Substitutions in a minibinder against a YbhB/YbcL family protein

The target is a YbhB/YbcL family Raf kinase inhibitor-like protein from Erwiniaceae.

Target sequence: MLSRVHTGLFAGLMLCSAGALAAPFTLHSTQFHNAGKLPVAMGGGGQCPGQNVSPQLSWSGAPANTKSYVLLIEDPQGANGLGMTHFLGYGIDSSRHQFAKGDLTGVVGYTPGTNGKNVQDYSGPCPPVNGDIHNYNFTLIATDYAPDALQKGLAREAVMSQLKGHVLASAGLVGQFIMPKK

Starting binder sequence: MIIKLDDVELFIERPVGKNYFLYQFKHDGMTYFFVYNRKTDKVYSSGKDFDGRNLYEQIQKYKR

Here is the predicted structure of the unmutated complex.
């Protein structure tokens, strides 16, 4: 029943992907599948589970005129439904095609924006222990900005505003963070 | 912004746990998400880039 809007998309996914003239712009991880469970190590640590270790990310198929990327990790359910930005990095050079596990700390390979916790770094999941599963959206945006075009420390809304007219494509990946028992 | 259902390119609807549905779609080259909680009837979207509730209601009207 819920797939009625998808009917053409499902048929396209079964057959039309074989006819793709250019590879799609895709984002994936070796540690989880889209809509799958995130590794516990991603959690923020301290009172939260995990060790604040960002997941491995890989991508391919960006438009040829891409000069840099923006990476955004968000929990739309965070901050009591207002949304929480867990990572914002931009100026990621077009020659880069992955981040290794743990790479979203230490400001290597990106210009750091300011996340929703007022940190210019990766801040891992720490959802409430109320039984809710939170979704963490990874959005990679291919842009025509040179890697050094945007200043350090911009917040999400400032980055999105400056991206108007500069977005070439984007790719999405989502994972669920499930509080481990105990 | 208001996103018209007819203007989305890819549309994926997936259950997440018992109470949530994840929606993922493309519009104007950008990938967007929203989450629906069927227990509370609340819609959550990343940032303020689009009206997720409006799009959710368009989807429900289409299903009728």
């Amino acid at each position: 029943m819920l797939s009625r809007v998808h009917t053409g998309l499902f048929a396209g996914l079964m057959l039309c992907s074989a006819g793709a003239l250019a590879a799609p712009f895709t984002l994936h991880s070796t540690q989880f599948h889209n809509a799958g469970k995130l590794p516990v190590a991603m959690g923020g640590g301290g009172q939260c589970p995990g060790q604040n270790v960002s997941p491995q990310l890989s991508w391919s198929g960006a438009p040829a005129n891409t000069k840099s990327y923006v990476l955004l990790i968000e929990d739309p359910q965070g901050a009591n439904g207002l949304g929480m930005t867990h990572f914002l990095g931009y100026g990621i050079d077009s020659s880069r095609h992955q981040f290794a596990k743990g790479d979203l700390t230490g400001v290597v390979g990106y210009t750091p924006g300011t996340n929703g916790k007022n940190v210019q770094d990766y801040s891992g999941p720490c959802p409430p222990v109320n039984g809710d599963i939170h979704n963490y959206n990874f959005t990679l945006i291919a842009t025509d900005y040179a890697p050094d075009a945007l200043q350090k420390g911009l917040a999400r809304e400032a980055v999105m505003s400056q991206l108007k007219g500069h977005v070439l494509a984007s790719a999405g990946l989502v994972g669920q963070f499930i509080m481990p028992k105990k | 912004m208001i996103i018209k259902l007819d203007d989305v390119e890819l549309f994926i609807e997936r259950p997440v746990g018992k109470n949530y549905f994840l929606y993922q779609f493309k519009h104007d080259g950008m990938t967007y998400f929203f989450v629906y909680n069927r227990k509370t009837d609340k819609v959550y979207s990343s940032g303020k880039d689009f009206d997720g509730r409006n799009l959710y209601e368009q989807i429900q009207k289409y299903k009728r």

All structures and outcomes described here are computed predictions, untested by experiment.

1. Binder Gly47 lies in a loop, grazing target Glu74, Arg156 and Glu157. Consider glycine 47 to alanine, which tends to worsen predicted binding. The variant has no reliably modelled pose. The loop may need glycine's flexibility or lack room for a methyl group, and the starting design remains the parent sequence.

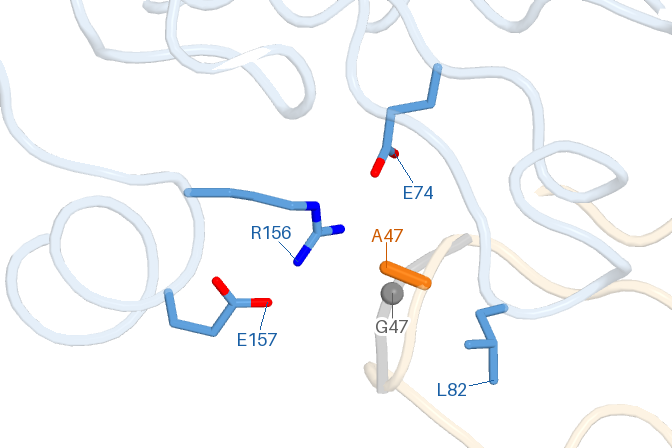
Glycine 47 to alanine, with the old side chain in gray, the new in orange, and target Glu74, Leu82, Arg156 and Glu157 in blue. These views use one predicted model apiece and draw its polar contacts as dashes; only those that persist from model to model count as bonds in the text.

2. In the same loop, Asp49 forms a salt bridge with target Arg156, close to the like-charged Glu157. The model estimates that aspartate 49 to asparagine diminishes binding. No dependable pose emerges, but asparagine keeps the size and drops the charge, so the salt bridge probably outweighs the repulsion. Aspartate stays.

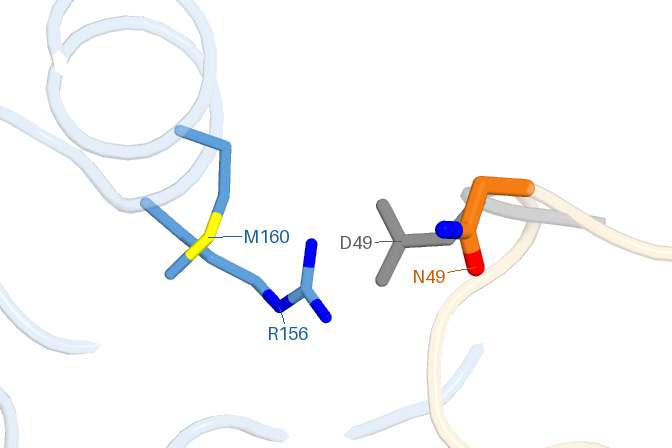
Aspartate 49 to asparagine, with target Arg156 and Met160.

3. Gln24, on the binder's second strand, hydrogen-bonds to target Asn34. The glutamine 24 to isoleucine variant is expected to show far weaker binding than the parent sequence. Its placement is uncertain, though a hydrocarbon side chain cannot supply that bond, which may explain the loss. Glutamine is retained.

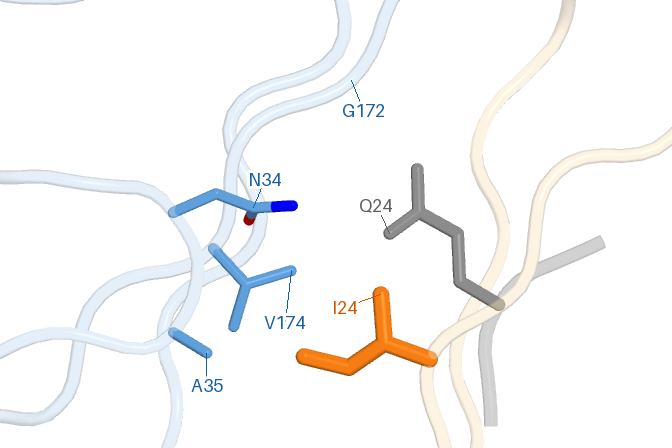
Glutamine 24 to isoleucine, with target Asn34, Ala35, Gly172 and Val174.

4. The binder's loop residue Ser46 hydrogen-bonds to target Glu74 and Asn137. Following the substitution of serine 46 to lysine, predicted binding is reduced. The complex cannot be modelled with confidence. Although lysine complements the charge of Glu74, it may be too long for the site or be repelled by target Arg156. The parent sequence stands.

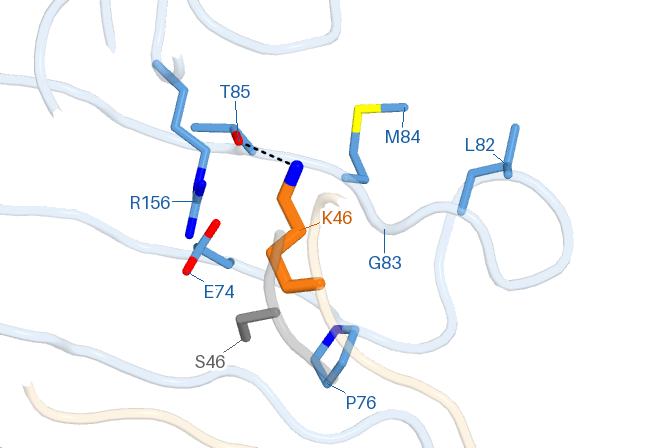
Serine 46 to lysine, with target residues including Glu74, Met84, Thr85 and Arg156.

5. Gly29, in the loop before the binder's third strand, hydrogen-bonds through its backbone to target Ser170. If glycine 29 to leucine is applied, binding is predicted to go up. Leucine keeps a backbone bond to Ser170 and rests against target Val167 and Leu168, while binder Tyr20 loses its packing on target Asp132. The gain probably comes from burying nonpolar surface. Leu29 enters the parent sequence.

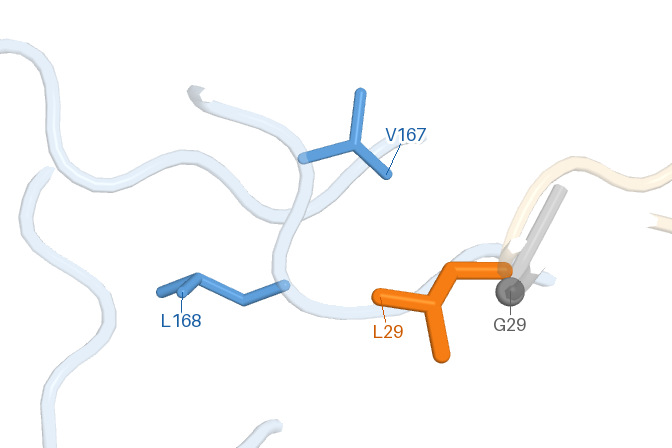
Glycine 29 to leucine, with target Val167 and Leu168.

6. This round returns to binder Asp49, the partner of target Arg156. Consider aspartate 49 to tryptophan. Relative to the parent sequence, computed affinity is sharply lowered. No credible pose is found. The bulky ring presumably adds crowding to the loss of the salt bridge, and the substitution is dropped.

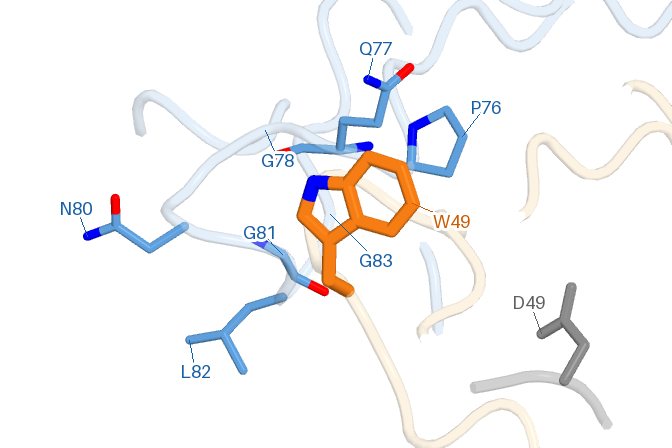
Aspartate 49 to tryptophan, laid onto the earlier design's pose, with target residues including Pro76, Gln77 and Leu82.

7. Binder Ser45, a loop residue, only brushes target Pro76. Consider serine 45 to glutamine, which tends to improve modelled binding. Glutamine itself merely skims target Pro76, Leu82 and Gly83, but the binder shifts. Its Val16 now meets target Asn135, its Val35 meets target Gln77, and its Ser46 backbone hydrogen-bonds to target Arg156. The benefit thus appears indirect. Gln45 is carried forward.

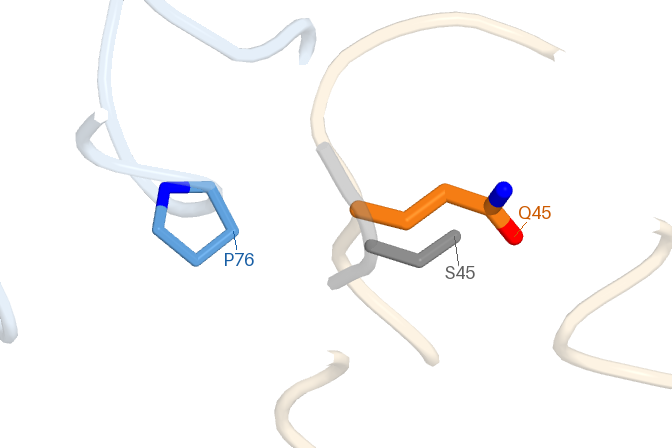
Serine 45 to glutamine, with target Pro76.

8. Phe33, on the binder's third strand, lies against target Asn137 and Gly172. The model estimates that phenylalanine 33 to histidine leaves binding about the same. The pose shifts, and histidine contacts target Glu74, Pro76 and Asn137, apparently trading one set of contacts for another of similar worth. The substitution is not adopted.

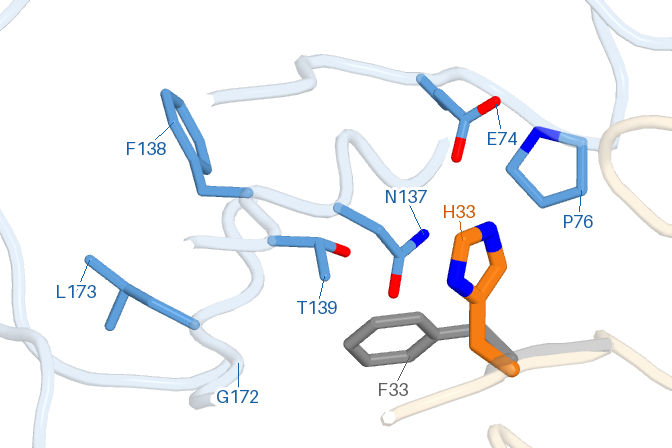
Phenylalanine 33 to histidine, with target residues including Glu74, Pro76, Asn137 and Gly172.

9. Binder Leu5 sits in a loop and makes no lasting contact with the target. The leucine 5 to tyrosine variant is expected to bind on par with the parent sequence. Tyrosine finds no steady partner either, which probably explains the indifference. Leucine stays.

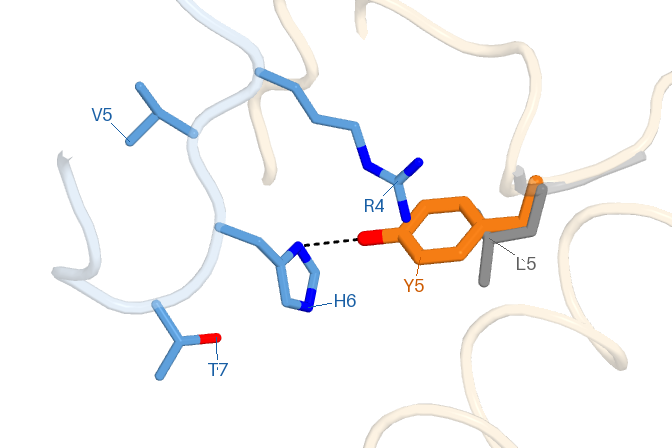
Leucine 5 to tyrosine, with target Arg4, Val5, His6 and Thr7.

10. Pro15, on the binder's first strand, has no persistent target contact. Following the substitution of proline 15 to glutamate, predicted binding is essentially unaltered. Glutamate does not engage the target, and a new hydrogen bond from the neighbouring Val16 backbone to target Gln176 brings no evident benefit. Proline is kept.

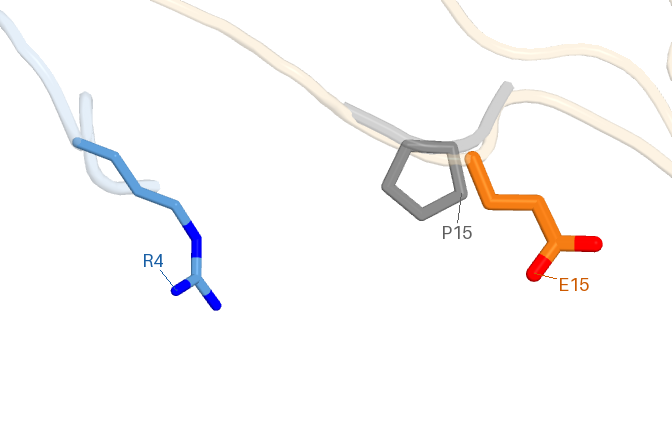
Proline 15 to glutamate, with target Arg4.

11. Binder Ser46 now leans on target Glu74 and bonds through its backbone to Arg156. If serine 46 to asparagine is applied, computed affinity goes up. Asparagine preserves both contacts, hydrogen-bonds to target Glu74, Thr85 and the Met84 backbone, and fits against Gly83 and Met84. Binder Val16, Leu22 and Val35 also gain contacts with target Ile133, Asn135 and Pro76, respectively. The neutral amide seems to reach polar partners that serine cannot. Asn46 joins the parent sequence.

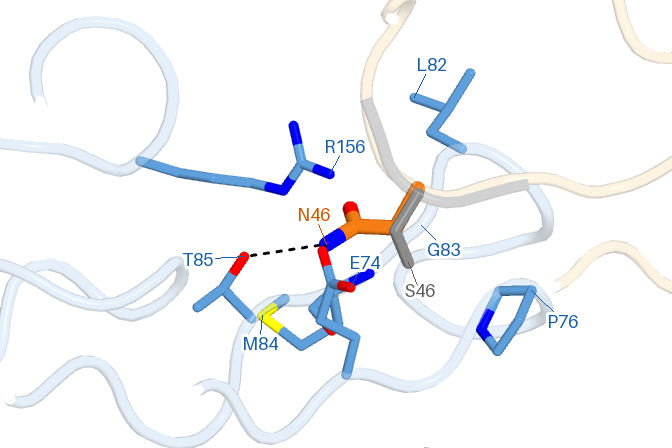
Serine 46 to asparagine, with target residues including Glu74, Gly83, Met84 and Thr85.

12. Val35, on the binder's third strand, touches target Pro76 and Gln77. Consider valine 35 to proline. Relative to the parent sequence, predicted affinity is greatly lowered. The variant has no trustworthy pose. Proline lacks the backbone amide hydrogen used in strand pairing and may distort the binding sheet. Valine remains.

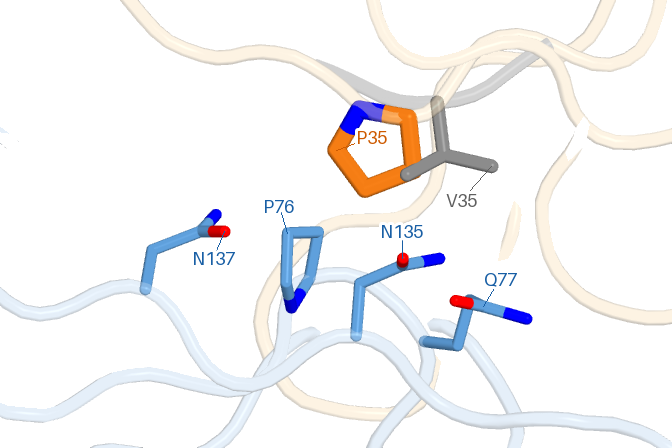
Valine 35 to proline, laid onto the earlier design's pose, with target Pro76, Gln77, Asn135 and Asn137.

13. Binder Asp49 still pairs with target Arg156 near Glu157. Consider aspartate 49 to asparagine in this newer background, where it again tends to worsen predicted binding. Asparagine only grazes target Arg156 and Met160, and binder Val16 and Leu22 lose their respective contacts with target Ile133 and Asn135. This supports the inference that the charge matters, and aspartate is retained.

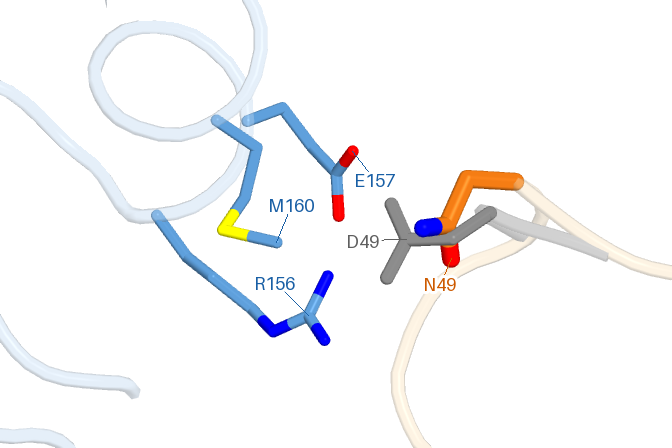
Aspartate 49 to asparagine, with target Arg156, Glu157 and Met160.

14. Met30, on the binder's third strand, nestles against target Ile141 and Val167. The model estimates that methionine 30 to phenylalanine diminishes binding. The ring keeps Ile141 but exchanges Val167 for target Met160, and the same Val16 and Leu22 contacts lapse as in round 13. Flexible methionine probably fits this nonpolar patch better, and it stays.

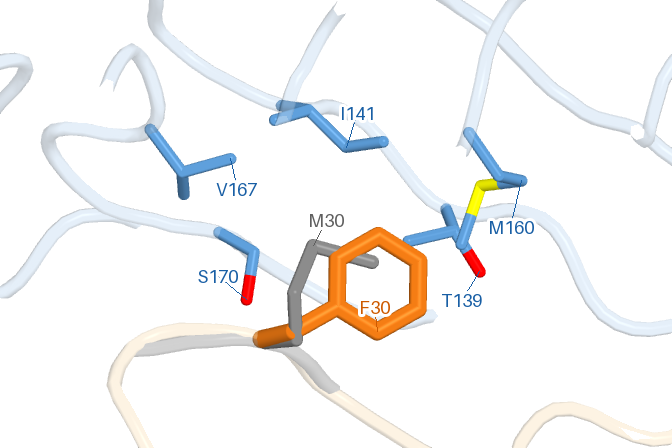
Methionine 30 to phenylalanine, with target residues including Ile141, Met160 and Val167.

15. Tyr44, on the binder's fourth strand, covers the target's loop residues Pro76, Gln77 and Gly81. The tyrosine 44 to asparagine variant is expected to bind much more weakly than the parent sequence. Its pose is unresolved, but a small amide is unlikely to replace the broad aromatic surface. Tyrosine is kept.

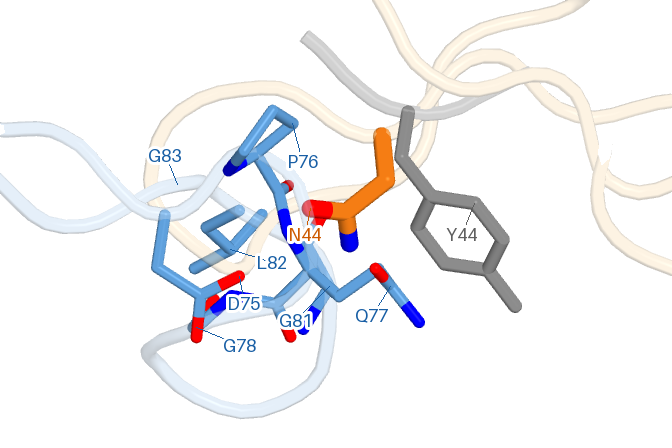
Tyrosine 44 to asparagine, laid onto the earlier design's pose, with target residues including Pro76, Gln77 and Gly81.

16. Binder Asn46 hydrogen-bonds to target Glu74, Met84, Thr85 and Arg156. Following the substitution of asparagine 46 to glutamate, modelled binding is reduced. Glutamate bonds instead to target Asn137 and presses against Pro76 and the like-charged Glu74. The Val16 and Leu22 contacts gained in round 11 disappear, although the Val16 backbone bonds to target Gln176. Repulsion and the lost hydrogen bonds are the likely causes. Asparagine remains.

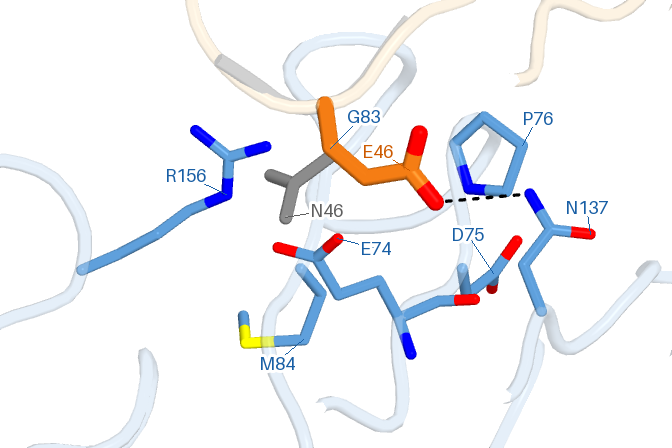
Asparagine 46 to glutamate, with target residues including Glu74, Pro76 and Asn137.

17. Binder Phe33 rests on target Asn137 and Gly172. If phenylalanine 33 to isoleucine is applied, binding is predicted to go up. Isoleucine contacts target Pro76, Asn137 and Val174. Binder Gln24 regains its bond to target Asn34, and Val35 replaces Val16 against target Asn135, while binder Lys26 and Thr31 each lose a hydrogen bond to target Ser170. A branched aliphatic side chain may fit here better than either ring, though the surrounding adjustments could contribute. Ile33 is adopted.

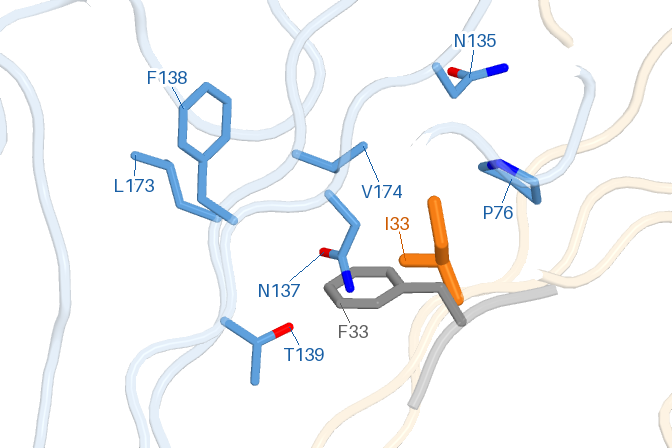
Phenylalanine 33 to isoleucine, with target residues including Pro76, Asn137 and Val174.

The best design of the series combines Leu29, Ile33, Gln45 and Asn46. It has a confidently modelled interface and is predicted to bind far better than the starting design.

Final binder sequence: MIIKLDDVELFIERPVGKNYFLYQFKHDLMTYIFVYNRKTDKVYQNGKDFDGRNLYEQIQKYKR

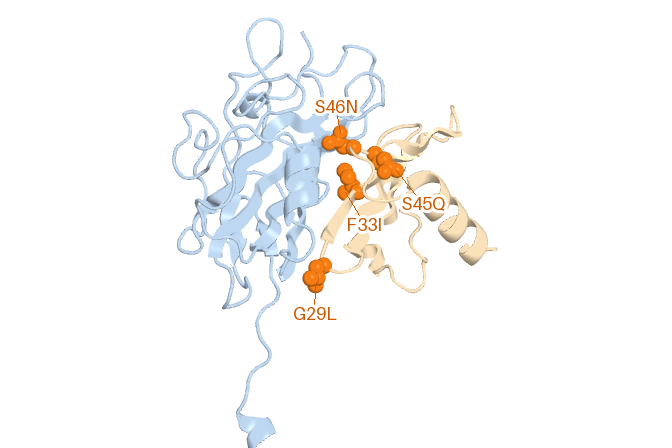
The final complex, with the target in pale blue, the binder in pale orange, and side chains that differ from the start as orange spheres.

For this target, the predictions favor a binder sheet that presents fitted nonpolar side chains. Binder Leu29 and Met30 cover the patch formed by target Ile141, Val167 and Leu168. Binder Leu22, Ile33 and Val35 lie across target Pro76, Gln77, Asn135, Asn137 and Val174, and the aromatic Tyr44 covers the target loop around Pro76.

They also favor specific polar residues on the binder: glutamine at 24 for target Asn34, a short neutral amide at 46 for target Glu74, Met84 and Thr85, and a negative charge at 49 for target Arg156. The backbone at 29 and 31 bonds to target Ser170. Glutamine is preferred at 45, apparently for its effect on the pose, and glycine at 47.

The changes to avoid, by these predictions, are proline at 35, a long charged side chain at 46, a ring in place of Met30 or Ile33, and removal of the amide at 24, the ring at 44 or the charge at 49.